Side-chain swaps in a minibinder against a thiosulfate sulfurtransferase

The binder covered a surface of a Bacillota thiosulfate sulfurtransferase made of a largely hydrophobic helix face and the polar loops around it. It was an 87-residue minibinder that met this surface with its first two helices. All structures and outcomes here are predictions from models, and none was checked by experiment.

Target sequence: MKRDLKEVQIIDTREKDEYDGAVKYGEKIGGHIPEAINIPFSTLFNDNGTLKSNSDIETILTEAGITKDKKVVSYCTAGIRSAYMTIVLEMLGYSDSLNYDDSFYSWAASSSSEVIK

Starting binder: SDDEEWNRRFRKLMIRRLRERIRRIRRNPKRPNPPFVKKTIKDMLKILKNFPKDDDIDEEERKELRELKEEAKEVLKELEELEEEAA

At the start, binder helix 1 ran from the target's L51 and M91, past Y84 and I87, to D101. Helix 2 lay over the target's A78, I80 and Y105. Each variant was made from the running best and compared with it. Swaps always refer to binder residues.

1. R9->K/R21->K/P35->D/F36->N was predicted to destabilize the complex and was dropped. In helix 2, F36 had rested on the target's A78, D102 and Y105, whereas the small, polar asparagine reached only Y105. In helix 1, K21 lacked the arginine's hydrogen bond to the backbone of target A78. The contacts at positions 9 and 35 were unchanged, so the other two swaps were the likelier causes.

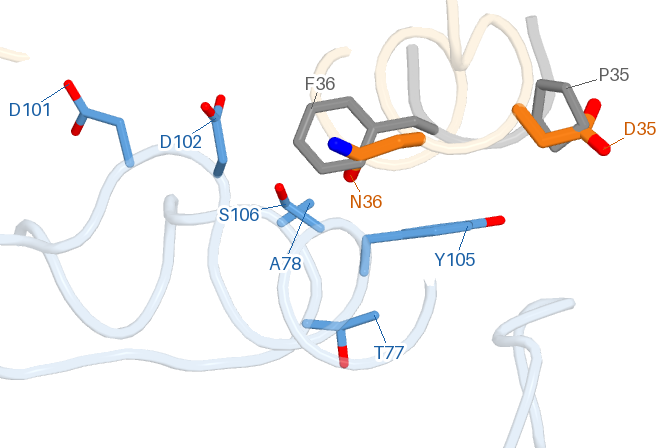
F36->N and P35->D near target A78, D102 and Y105, with old side chains in gray, new ones in orange and target residues in blue. These views use one predicted model apiece and draw its polar contacts as dashes; a bond that most other predictions lack is treated as absent in the text.

2. W6->T/R17->L/L18->F/R21->K had a destabilizing predicted effect and was set aside. Near the start of helix 1, W6 had covered the target's L51, S53, N54, M91 and L92 and hydrogen-bonded to the K52 backbone. Threonine kept only M91. New contacts, including binder F18 against target I80 and a salt bridge from binder K21 to target D101, apparently did not compensate, though no swap was isolated.

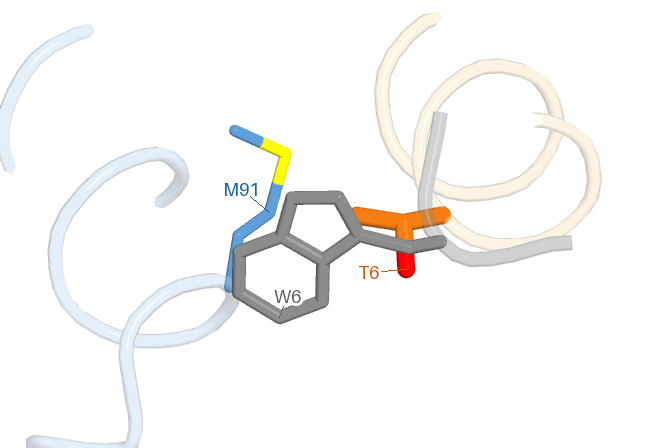
W6->T beside target M91, with the old binder superimposed on the new pose.

3. For W6->N/R21->Y/K39->W/T40->M, the prediction was a less stable complex, so the starting design remained the running best. Asparagine at position 6 hydrogen-bonded to the target's N54 and touched M91, but gave up most of the tryptophan's footprint. Binder Y21 found hydrogen bonds to target N99, D101 and the G79 backbone, while in helix 2, W39 lost target A78 and M40 gained it. The missing indole ring was a plausible cause, but only one of several.

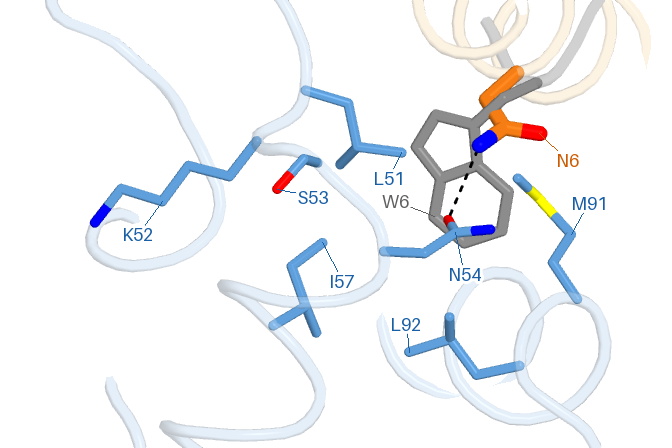
W6->N among target L51, K52, N54, M91 and L92.

4. N7->D/F10->W/L18->I/R24->E was predicted to destabilize the complex severely and was discarded. No reliable pose emerged, leaving only the old contacts as a guide. Binder F10 had been seated among the target's L51, Y84, I87, V88 and M91, where tryptophan may have been too large. N7 had hydrogen-bonded to the target's L51 backbone, and replacing R24 put a negative charge where a salt bridge to target D101 had been.

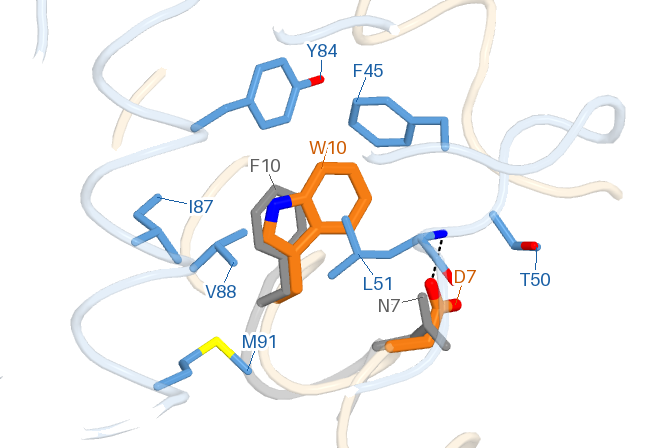
F10->W and N7->D near target L51, Y84, I87, V88 and M91.

5. W6->Y, on its own, was predicted to destabilize the complex and was not kept. Its pose was too uncertain for contacts to be read. Tyrosine is aromatic, but its ring is smaller and its hydrogen-bond donor sits elsewhere. It probably could not both cover the patch around target L51 and M91 and reach the K52 backbone as the indole had.

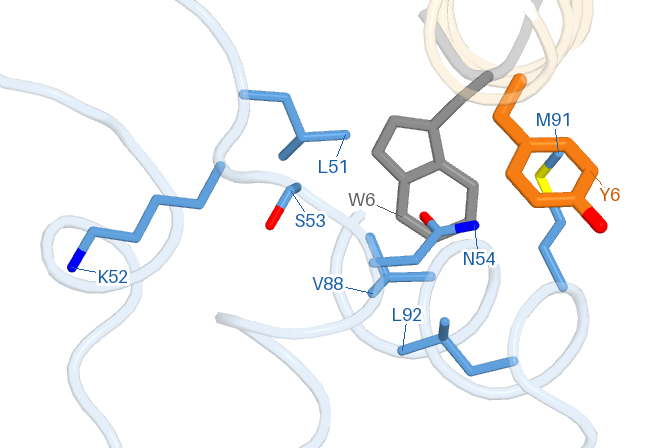
W6->Y near target L51, K52, N54, M91 and L92.

6. W6->Q/N7->R/L13->K was predicted to stabilize the complex and became the running best. Q6 touched only the target's M91, but R7 took over much of the tryptophan's role, lying against target L51 and M91 and hydrogen-bonding to N54 and the K52 backbone. Arginine suits such a site because its long stem is nonpolar and its tip donates hydrogen bonds. Binder K13 kept the leucine's contact with target I87 and added a salt bridge to E90. Salt bridges also appeared from binder R17 and D43 to target D101 and R81, respectively. The gain belonged to the three swaps jointly.

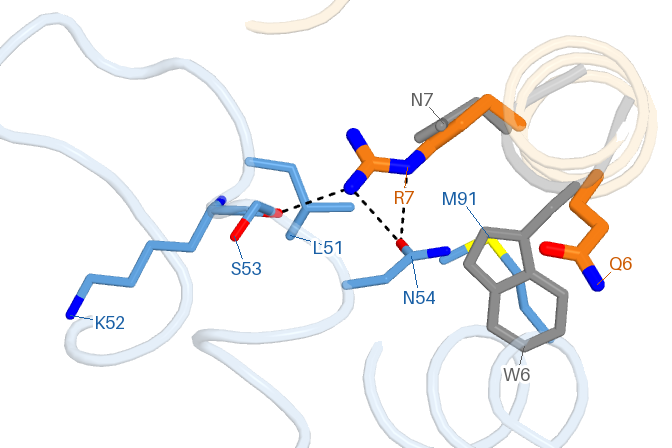
W6->Q and N7->R near target L51, K52, N54 and M91, with the old binder superimposed on the new pose.

7. Q6->A/R21->E/K53->A left predicted stability essentially unchanged and was not adopted. Alanine at position 6 still touched the target's M91, suggesting that a large residue was unnecessary there once R7 was present. Binder E21 stayed on target I80 without the hydrogen bond to the A78 backbone. In helix 2, A53 touched target T50, where the lysine had met N48 and G49. Either these lost bonds mattered little or the swaps offset one another.

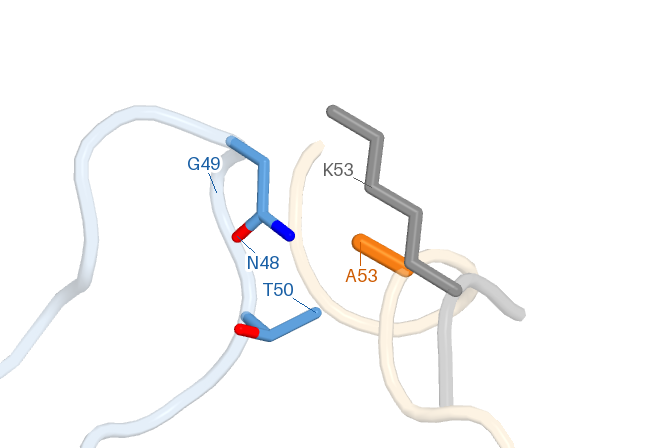
K53->A beside target N48, G49 and T50.

8. The charge reversal K13->E was predicted to destabilize the complex, and lysine was retained. Midway along helix 1, glutamate still lay against the target's I87, but the salt bridge to E90 was gone. With the packing partner unchanged, the likeliest explanation was that attraction to this acidic target residue had turned into repulsion.

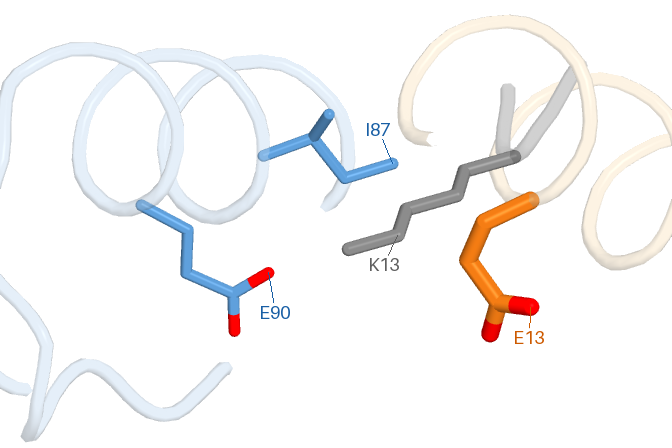
K13->E beside target I87 and E90.

9. R7->Q also lowered the predicted stability of the complex and was rejected. The shorter, neutral glutamine made no lasting contact with the target, giving up both the packing on L51 and M91 and the hydrogen bonds to K52 and N54. Binder F10 lost touch with target V88 as well. This single swap supported the idea that R7 secured the end of helix 1 in the absence of tryptophan.

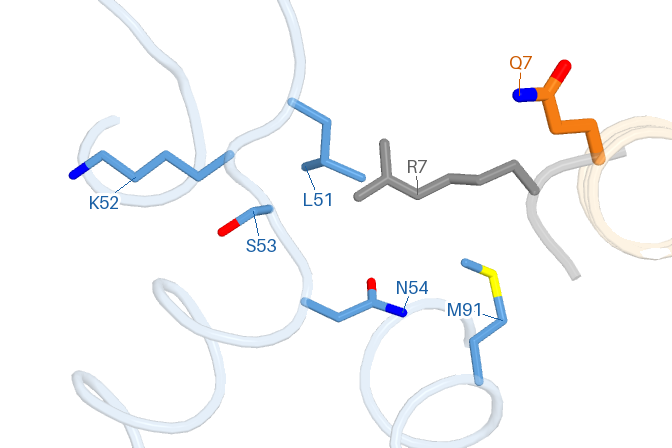
R7->Q near target L51, K52, N54 and M91.

10. D43->N was predicted to destabilize the complex sharply, so aspartate stayed. From helix 2, D43 had pressed against the target's I80 and R81 and formed a salt bridge with the latter. Asparagine, almost the same shape but uncharged, only grazed R81. Charge was therefore probably what mattered, perhaps all the more because binder K39 placed another positive charge near that target arginine.

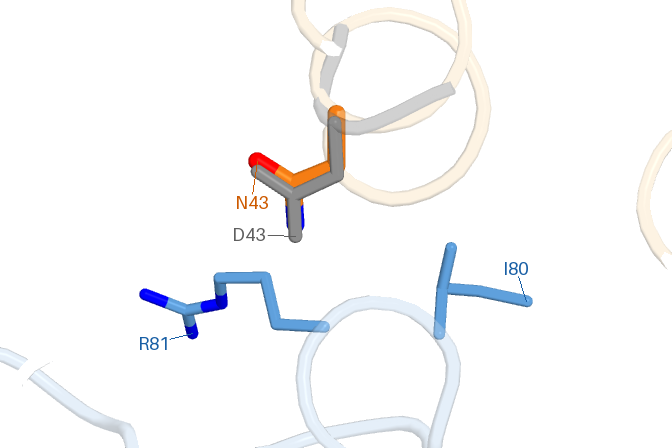
D43->N beside target I80 and R81.

11. R17->L made no appreciable difference to predicted stability and was not carried forward. Leucine kept the contact between helix 1 and the target's A83 but could not form the salt bridge to D101. Binder R21 paired with that aspartate instead, releasing the backbone of target A78. A neighbor thus seemed able to supply the charge, leaving position 17 free to be hydrophobic.

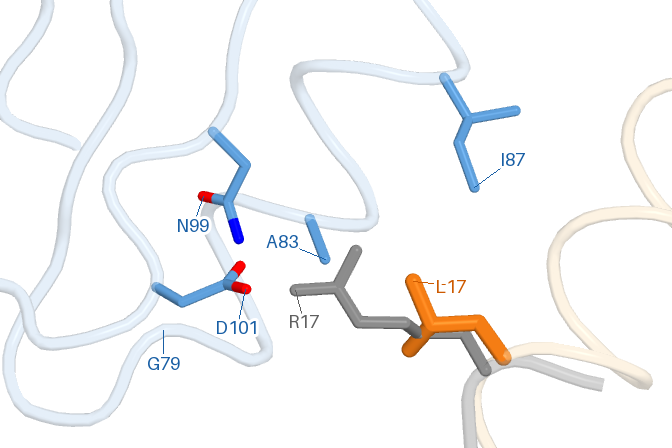
R17->L near target A83, I87 and D101.

12. T40->A was predicted to stabilize the complex, and this variant took over as the running best. Both residues lay against the target's I80, so the local contacts did not explain the gain. Alanine favors a helix more than threonine does and puts no hydroxyl against the isoleucine, either of which may have helped. Elsewhere, binder F10 regained target L51 and N33 reached Y105, while R17 touched target I87 and lost its salt bridge to D101.

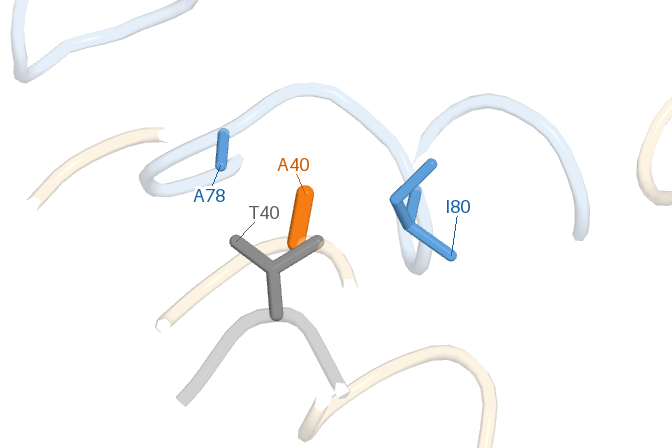
T40->A beside target A78 and I80.

13. With E5->R/R17->F/N50->S/L76->K, the complex was again predicted to be more stable, and all four swaps were carried forward. Where R17 had touched the target's I87, phenylalanine lay on I80 and A83, a nonpolar surface suited to a ring. Binder positions 5 and 76 made no persistent target contact, and position 50 merely brushed target G49 before and after. Binder D3 gained a hydrogen bond to target N54. F17 was the most visible change at the interface, but its contribution was not isolated.

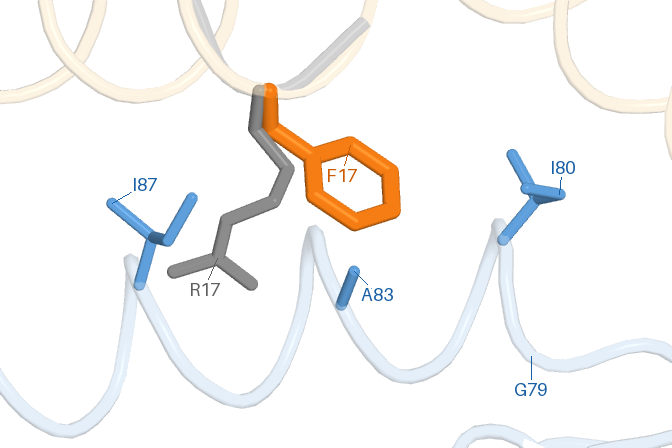
R17->F near target I80, A83 and I87.

14. F10->S/D43->Y/I47->T brought a large predicted destabilization and was abandoned. The variant had no dependable pose. Serine removed the ring that had sat among the target's Y84, I87, V88 and M91, and tyrosine removed the charge paired with target R81. Threonine put a smaller, polar group where binder I47 had met target F41, I80 and Y84. Both helices probably lost their hold, although the shares could not be separated.

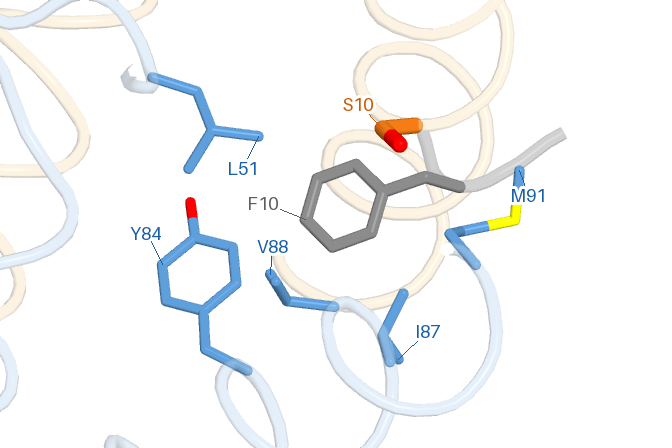
F10->S near target L51, Y84, I87, V88 and M91.

15. K13->Y was predicted to destabilize the complex and was not taken up. Like glutamate earlier, tyrosine kept the contact with the target's I87 and lost the salt bridge to E90. Contacts also shifted around the start of binder helix 2. Since a neutral residue fared worse too, the lysine's positive charge appeared useful in itself, beyond simply avoiding repulsion.

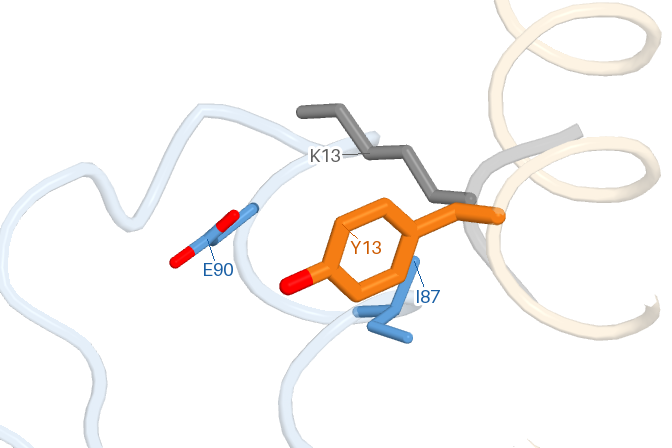
K13->Y beside target I87 and E90.

16. D3->Y/N33->P/D54->E was predicted to be strongly destabilizing, and the running best stood. Binder D3 had hydrogen-bonded to the target's N54, whereas tyrosine only skimmed that area. The loop residues at binder positions 33 and 54 had little or no target contact before or after. Proline may have reshaped the loop leading into helix 2, since binder P35 lost target Y105 and F36 lost D102. These modest changes did not fully explain so large an effect.

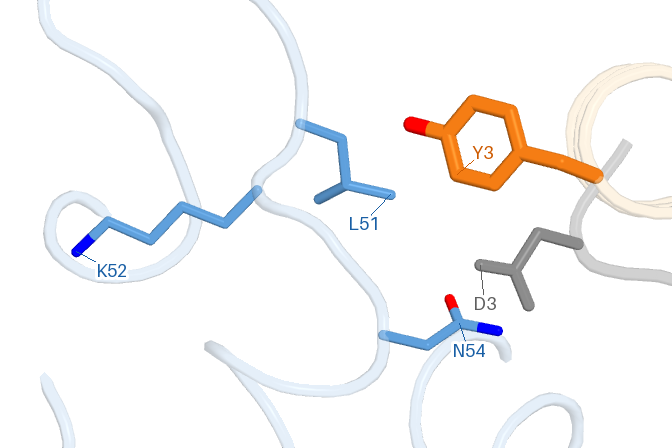
D3->Y near target L51, K52 and N54.

17. K46->F was predicted neither to stabilize nor to destabilize the complex appreciably, and lysine was left in place. The lysine, on helix 2, had made no sustained target contact, while phenylalanine reached the target's F41. Binder I47 already touched that ring, and extra hydrophobic contact at the margin seemed to add little.

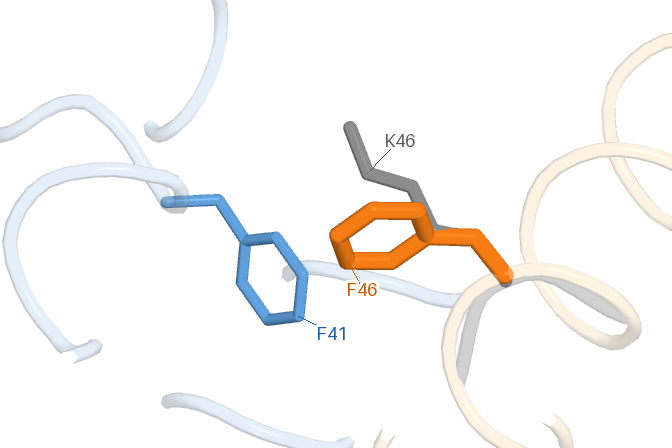
K46->F beside target F41.

The best design overall was variant 13, which carried E5->R/W6->Q/N7->R/L13->K/R17->F/T40->A/N50->S/L76->K. Its complex was predicted to be far more stable than the starting one, and its interface was modelled with confidence.

Final binder: SDDERQRRRFRKKMIRFLRERIRRIRRNPKRPNPPFVKKAIKDMLKILKSFPKDDDIDEEERKELRELKEEAKEVKKELEELEEEAA

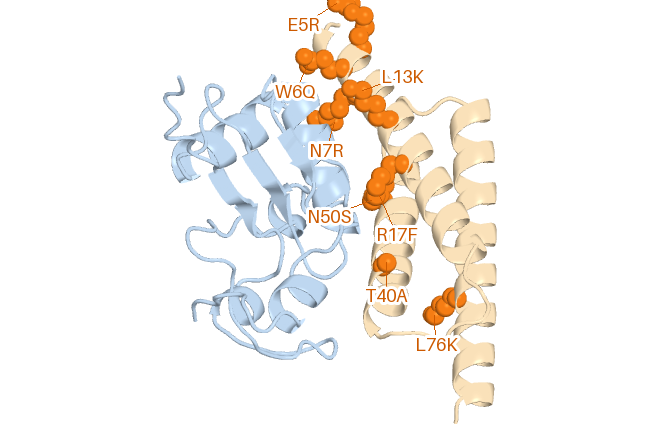
The whole final complex, with the target in pale blue, the binder in pale orange and side chains that differ from the start as orange spheres.

The predictions favored a hydrophobic center bordered by matched charges. At the center, binder F10 lay among target Y84, I87, V88 and M91, while F17, A40, M44 and I47 gathered around target I80, and F36 covered target A78 and Y105. Single swaps gave the clearest preferences: an acid at binder position 43 for target R81, lysine at 13 for target E90, arginine at 7 for the target's L51 to N54 stretch, and alanine over threonine at 40. Binder R21 and R24 paired with target D101, though R21 appeared replaceable.

The changes to avoid, on these predictions, were neutralizing D43, removing the positive charge at 13, shortening R7, and giving up W6 without another residue to cover its site. Replacing F10 or F36, or altering D3 and the binder's loops, also looked risky, but that evidence came only from combined swaps.